Interviewer: The site includes a leucine at the very tip of the target's chain. The target is ribonuclease P protein component 4 from a Candidatus Woesearchaeota archaeon, possibly just one domain of it: MVKKYINKLKQKKTALERIDELFKKAKESFNKEPKLSNRHAQLARRIAMKYKVKIPAEFKRRICKNCHAYLVPGRNCRVRTRKGHMVYYCLSCKGFMRVGYKAKL

The starting binder is a nanobody, numbered sequentially along its chain: QVQLQESGGGLVQAGGSLRLSCAASGTDFSRVTMGWYRQAPGKERELVAGINIFDDINYADSVKGRFTISRDNAKNTVYLQMNSLKPEDTAVYYCAVRQIILNGDPSYKDYWGQGTQVTVSS

Co-folded model of the target and the binder:
Amino acid sequence: MVKKYINKLKQKKTALERIDELFKKAKESFNKEPKLSNRHAQLARRIAMKYKVKIPAEFKRRICKNCHAYLVPGRNCRVRTRKGHMVYYCLSCKGFMRVGYKAKL
Amino acid sequence: QVQLQESGGGLVQAGGSLRLSCAASGTDFSRVTMGWYRQAPGKERELVAGINIFDDINYADSVKGRFTISRDNAKNTVYLQMNSLKPEDTAVYYCAVRQIILNGDPSYKDYWGQGTQVTVSS
């Protein structure tokens, strides 16, 4: 039981490290290869589902909830502030997603 | 360990400008969220501006259009350009860094600078 629990924690840590690296690669590739950025974000999403780990909130705002494209505000999505939240409009699938607004780190 | 060094504070007349700098060491600068908080005497510390690892930027309403946050990853430095300064901007300004901890579920560790005084006279 203790060994199995420790192995599960190691798998989740490795999954989060992979997710982190994939979002780094998605950011780096967006200007030259935006379709590759989508593939990285989509793979990160699948890894999170497989290992049942939470994607950090700032990374989640970079994945369209509808079509799973890598979102870059001002490029392939629009972001507007409304009372108490932000609205992301994905230009690829024309979908909306709402994110709670907080003026905090 | 993350270490923060703030600079650029001082005394300035209303309508003037200052540029705050914060150099960070002991972390991959591309992997942290950075920002500026301020605290006036007798008041709670409040967020002024933040910039995350994707360069998403967030400003307090009271400074929008007057302050600009930016960073230089090659220098591991975050900046706050403060224009059209008002006496109500008088405060100690703190640099802050949030590091994502990838250990099971995501968690965060925050680091703070010592602060730099900004005083805006009438």

How does it meet that leucine?

Designer: The target's L105 lies against the binder's T33, Y37, L47 and R98. Elsewhere, CDR2 meets the target's F23, F59 and R62, and CDR3 reaches its L16 and P56. All the structures and effects here are computed, by evaluating predicted interfaces, and none is measured.

Interviewer: Each step mutates the incumbent, the best binder so far. What does D55L do in CDR2?

Designer: It is expected to reduce affinity sharply. The aspartate forms a salt bridge with the target's K27, while the leucine variant has no reliable pose. A greasy side chain may be unwelcome beside that lysine, but the cause is uncertain.

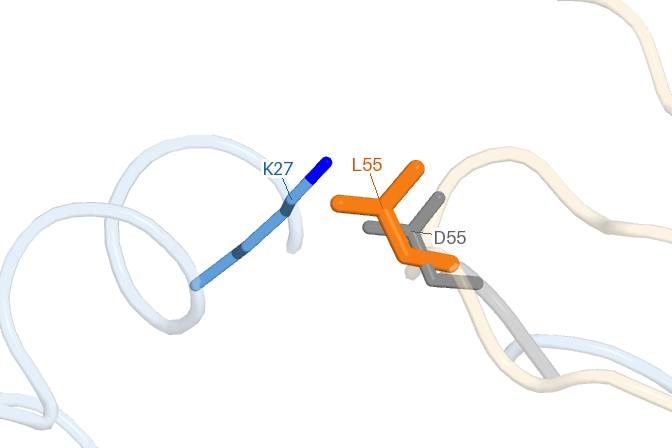
D55L beside the target's K27, with the old side chain gray, the new one orange and target residues blue. In every panel, a dashed line is a polar contact in that particular model; the discussion ignores those that don't recur across predictions.

Interviewer: And M34A, in CDR1?

Designer: Predicted affinity hardly moves. Methionine and alanine both merely graze the target's L105, so shortening the side chain gives up little at the interface. The starting design stays.

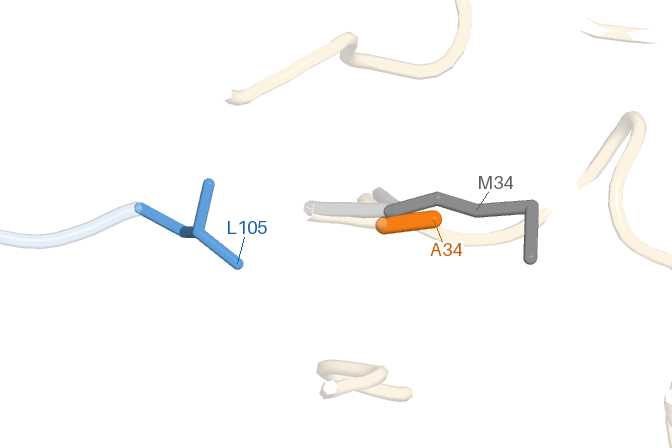
M34A with the target's L105.

Interviewer: What about Y108E in CDR3?

Designer: No real change is predicted. The tyrosine hydrogen-bonds to the target's E58, whereas glutamate only brushes its K102. The binder's T33 takes over the bond to E58, perhaps offsetting that loss, although the binder's F54, I100 and L102 also shed contacts. The mutation is not kept.

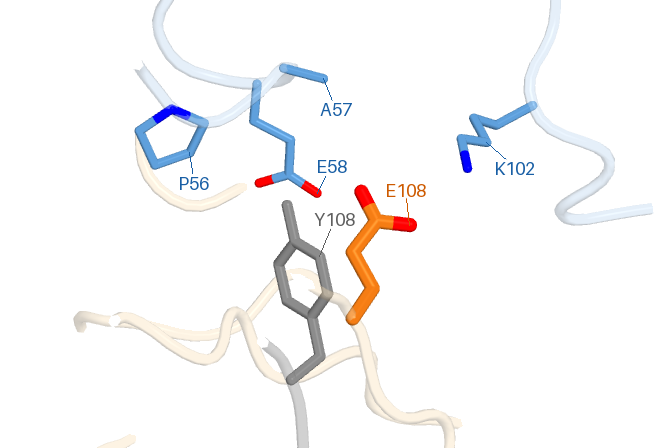
Y108E with the target's P56, A57, E58 and K102.

Interviewer: How does R31N fare in CDR1?

Designer: That is a predicted loss. Arginine makes a salt bridge with the target's D20, and asparagine is shorter and uncharged. The missing charge pair is a plausible cause, though the variant cannot be placed with confidence.

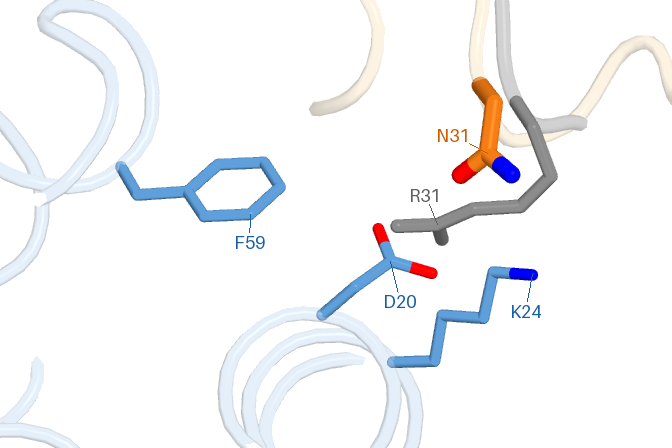
R31N with the target's D20, K24 and F59.

Interviewer: What comes of I100L in CDR3?

Designer: It is expected to enhance affinity, and it becomes the incumbent. Isoleucine rests against the target's P56 and F59, while leucine in this model keeps only P56, so the contacts don't explain the gain. Leucine branches farther from the backbone and may simply fit this nonpolar spot more comfortably.

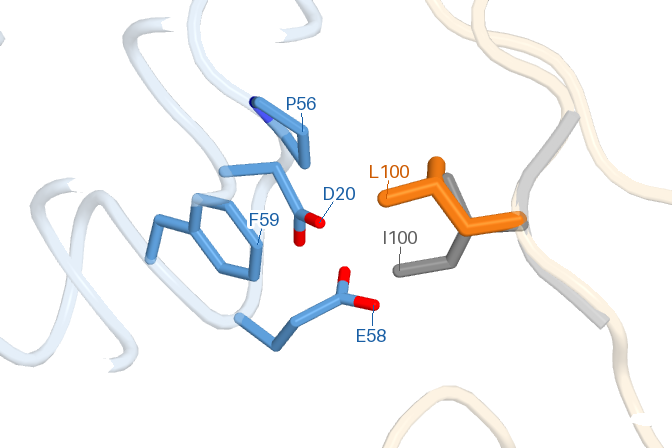
I100L with the target's D20, P56, E58 and F59.

Interviewer: With L100 in place, what does D28F do in CDR1?

Designer: Affinity is expected to fall. Neither side chain holds a steady contact with the target, so the effect looks indirect. The binder's I53 loses its backbone hydrogen bond to the target's K27 and gains contact with E58. The binder's L102 leaves the target's E17, and its Y108 bonds to the backbone of A57. That suggests a shifted pose.

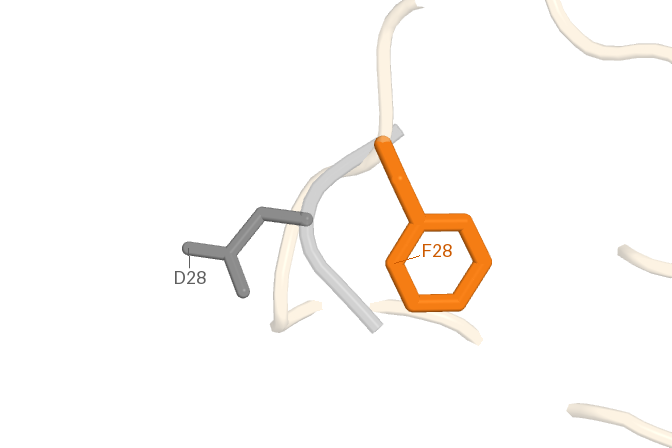
D28F, with the old binder laid onto the new pose and no target residue near enough to draw.

Interviewer: And G35Y, also in CDR1?

Designer: The prediction is a loss. Glycine scarcely reaches the target's L105, and tyrosine presses against it. But the binder's T33 loses contact with that leucine, and its R98 loses a hydrogen bond to the leucine's backbone. The ring seems to take up room that the target's tail needs.

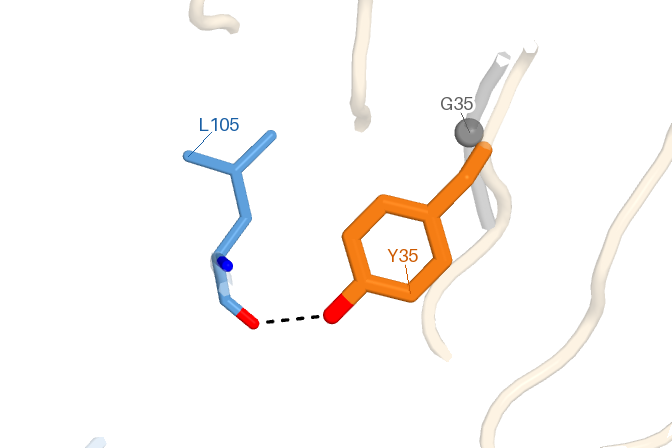
G35Y with the target's L105.

Interviewer: What happens with L102I in CDR3?

Designer: This swap is expected to reduce affinity. The binder's leucine lies along a target helix, touching L16, E17 and D20, and isoleucine no longer reaches D20. The two are the same size, so branching next to the backbone probably suits this surface less well.

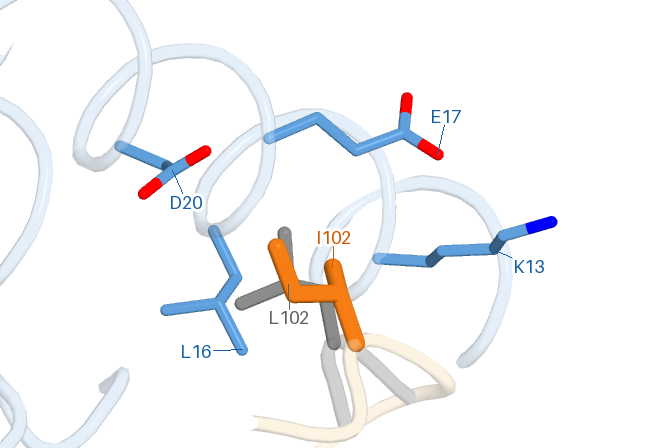
L102I with the target's K13, L16, E17 and D20.

Interviewer: How about D56E in CDR2?

Designer: It brings a predicted loss. Both acids form a salt bridge with the target's R62, so the contacts alone give no reason. Glutamate's extra carbon may make the pairing more strained, or cost more flexibility.

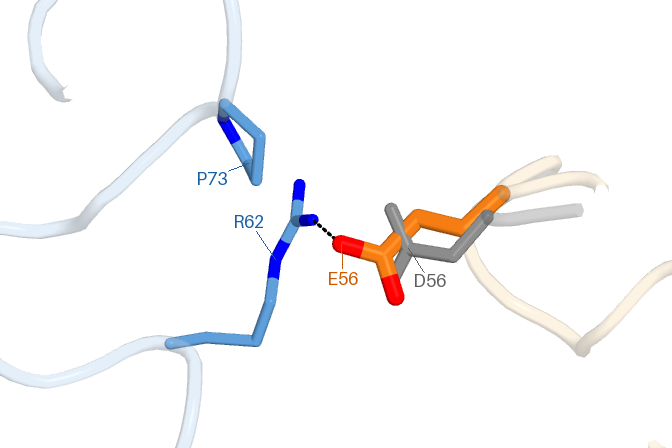
D56E with the target's R62 and P73.

Interviewer: M34A comes up again, now alongside L100. What is the result?

Designer: Predicted affinity is again about level. Either residue has only a glancing contact with the target's L105, and the incumbent keeps its methionine.

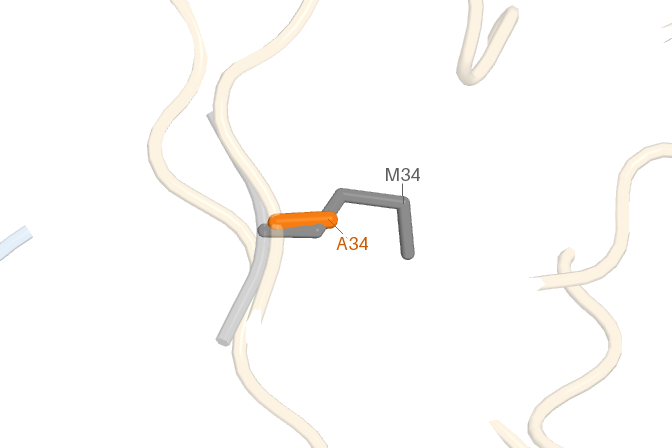
M34A, with no target residue near enough to draw.

Interviewer: What does I53R do in CDR2?

Designer: It gives a predicted gain and joins I100L in the incumbent. Arginine preserves the isoleucine's backbone hydrogen bond to the target's K27 and its contact with F59, and adds a salt bridge to D20. Its long stem can apparently cover the aromatic ring while its charged tip reaches the acid. The binder's R31 also gains a salt bridge to the target's E21, while its D55 loses the one to K27. So that last pair is dispensable here, whatever troubles D55L.

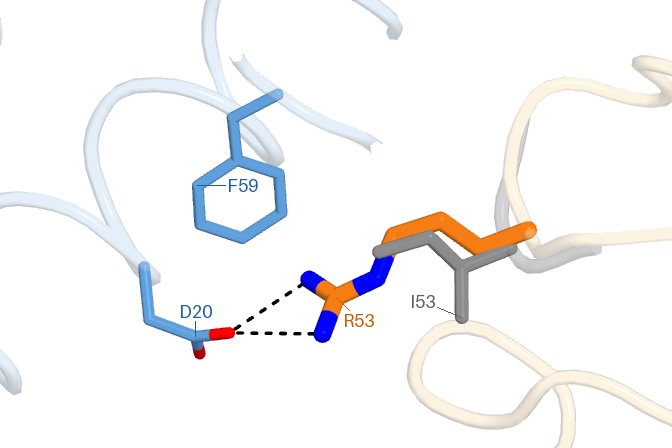
I53R with the target's D20 and F59.

Interviewer: And next door, F54L?

Designer: A large loss is predicted. The phenylalanine nestles among the target's F23, K27, E58, F59 and R62, and its backbone hydrogen-bonds to R62. Leucine gives up F23, E58 and that bond. The binder's R53 loses its backbone bond to K27, and its L100, which touches F59 in the incumbent, lets go. New salt bridges, from the binder's R53 to E58 and D55 to K27, evidently don't make up for a poorly filled pocket.

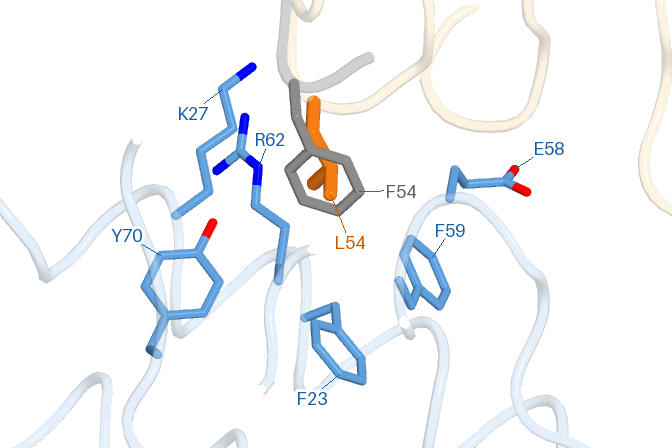
F54L with the target's F23, K27, E58, F59, R62 and Y70.

Interviewer: What about D56Q?

Designer: It is expected to reduce affinity greatly. Glutamine still touches the target's R62 but, being neutral, cannot form the salt bridge. The binder's R53 picks up one with the target's E58, without rescuing the result. Taken with D56E, this suggests that both charge and length matter.

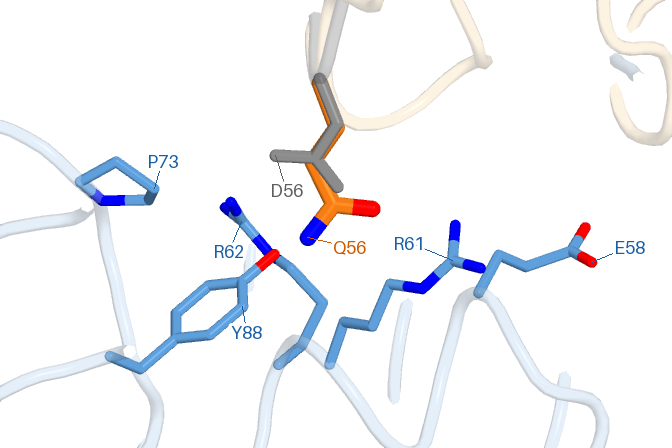
D56Q with the target's E58, R61, R62, P73 and Y88.

Interviewer: How does R98W turn out in CDR3?

Designer: The predicted loss is large. The arginine lies against the target's L105, though close to the like charge of K104. Tryptophan removes that charge, yet the variant has no trustworthy pose. A rigid, bulky ring may not fit beside the tail, but that is only an inference.

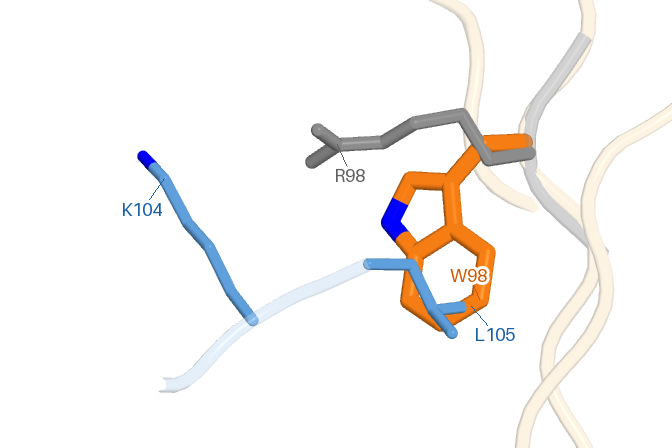
R98W laid onto the earlier design's pose, with the target's K104 and L105.

Interviewer: And P106W, farther along CDR3?

Designer: Affinity is expected to stay much the same. Tryptophan keeps proline's contacts with the target's L16, K54 and P56, adds I55 and hydrogen-bonds to the backbone of K54. Losing proline's stiffening of the loop may cancel those additions. The proline stays.

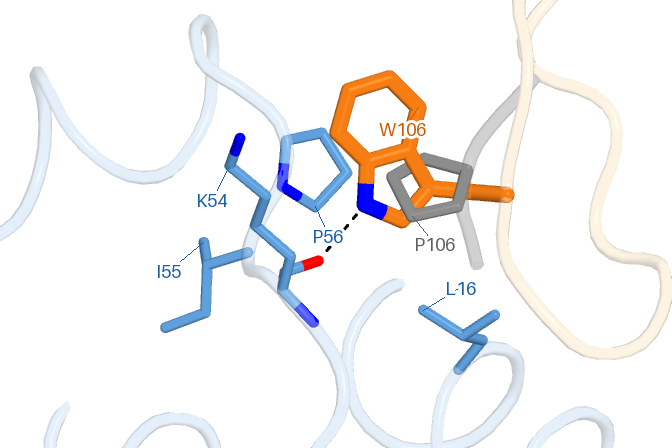
P106W with the target's L16, K54, I55 and P56.

Interviewer: What does F54V do?

Designer: It is expected to reduce affinity steeply. Valine keeps the target's F59 and R62, including the backbone bond, but misses F23, K27 and E58. The binder's R53, D55 and L100 rearrange as they do with F54L, and its R31 loses the target's E21. Since the bond to R62 survives here, the missing ring is the likelier explanation for both results.

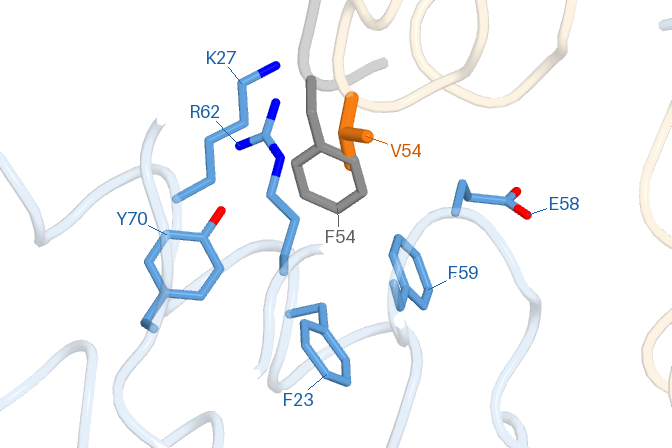
F54V with the target's F23, K27, E58, F59, R62 and Y70.

Interviewer: What about A96L, at the base of CDR3?

Designer: The prediction is essentially unchanged. Leucine makes fuller contact with the target's L105 than alanine does, and the binder's D55 and N103 engage the target's K27 and K13, respectively. However, the binder's Y37 loses its hydrogen bond to the backbone of L105. It looks like an even trade, and it is not carried forward.

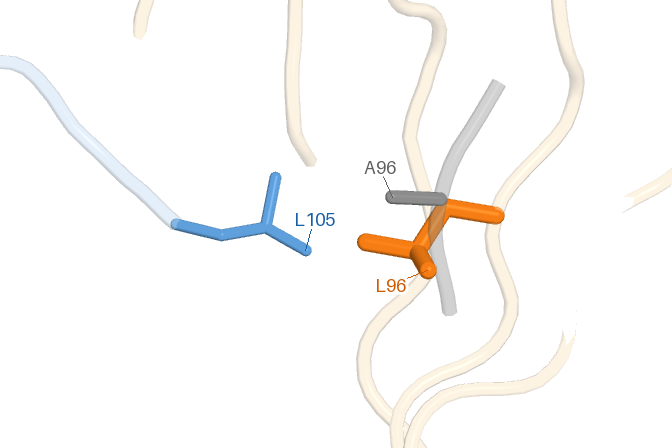
A96L with the target's L105.

Interviewer: And D56G?

Designer: That is a large predicted loss. Glycine has no side chain to pair with the target's R62, and it may loosen the loop. No dependable pose emerges, so the details are uncertain, but the result fits a need for a short acid.

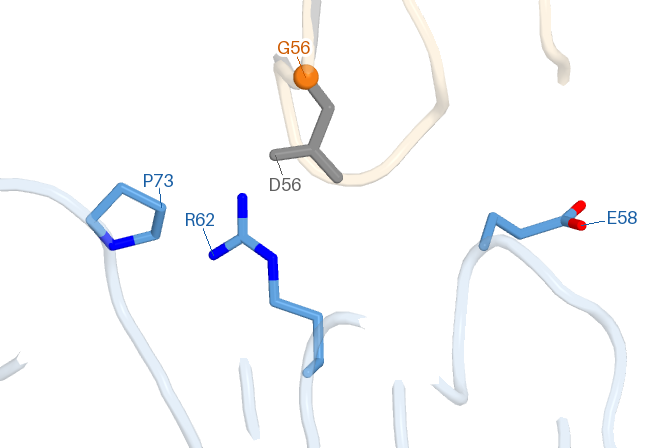
D56G laid onto the earlier design's pose, with the target's E58, R62 and P73.

Interviewer: What does G50A do in CDR2?

Designer: It is predicted to be neutral. Like glycine, alanine only skims the target's L105, so the added methyl seems neither to crowd it nor to grip it. The incumbent stands.

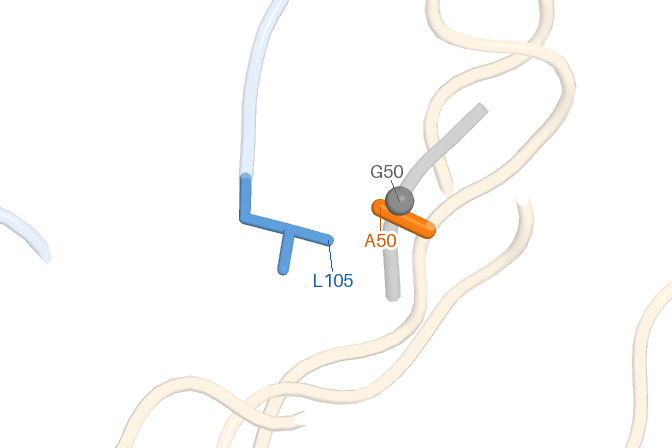
G50A with the target's L105.

Interviewer: Which design comes out best overall?

Designer: The one carrying I100L and I53R, with a confidently modelled interface and a large predicted gain over the start: QVQLQESGGGLVQAGGSLRLSCAASGTDFSRVTMGWYRQAPGKERELVAGINRFDDINYADSVKGRFTISRDNAKNTVYLQMNSLKPEDTAVYYCAVRQLILNGDPSYKDYWGQGTQVTVSS

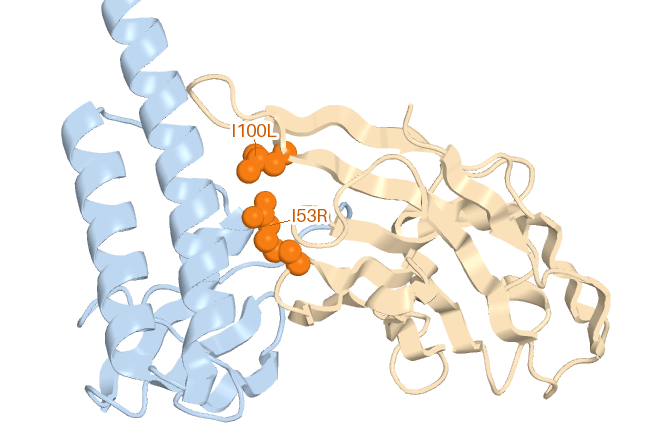
The whole final complex, with the target pale blue, the binder pale orange and the side chains that differ from the start as orange spheres.

Interviewer: So what does this target want from a binder?

Designer: The predictions favor an aromatic ring at binder position 54, filling the pocket around the target's F23 and F59, and a short acid at 56, facing its R62. They favor arginines at 31 and 53, directed toward the target's acidic D20 and E21. In CDR3, they prefer leucine to isoleucine at both 100, against the target's P56, and 102, along the helix bearing L16.

The target's terminal L105 is best left in its cradle of the binder's T33, Y37, L47 and R98. Extra bulk there is neutral at 50 and 96, and a predicted loss at 35 and 98. The mutations at 34, 106 and 108 make little difference. The predictions argue against shrinking F54, lengthening or neutralizing D56, and replacing the binder's D28 or D55 with a hydrophobic residue.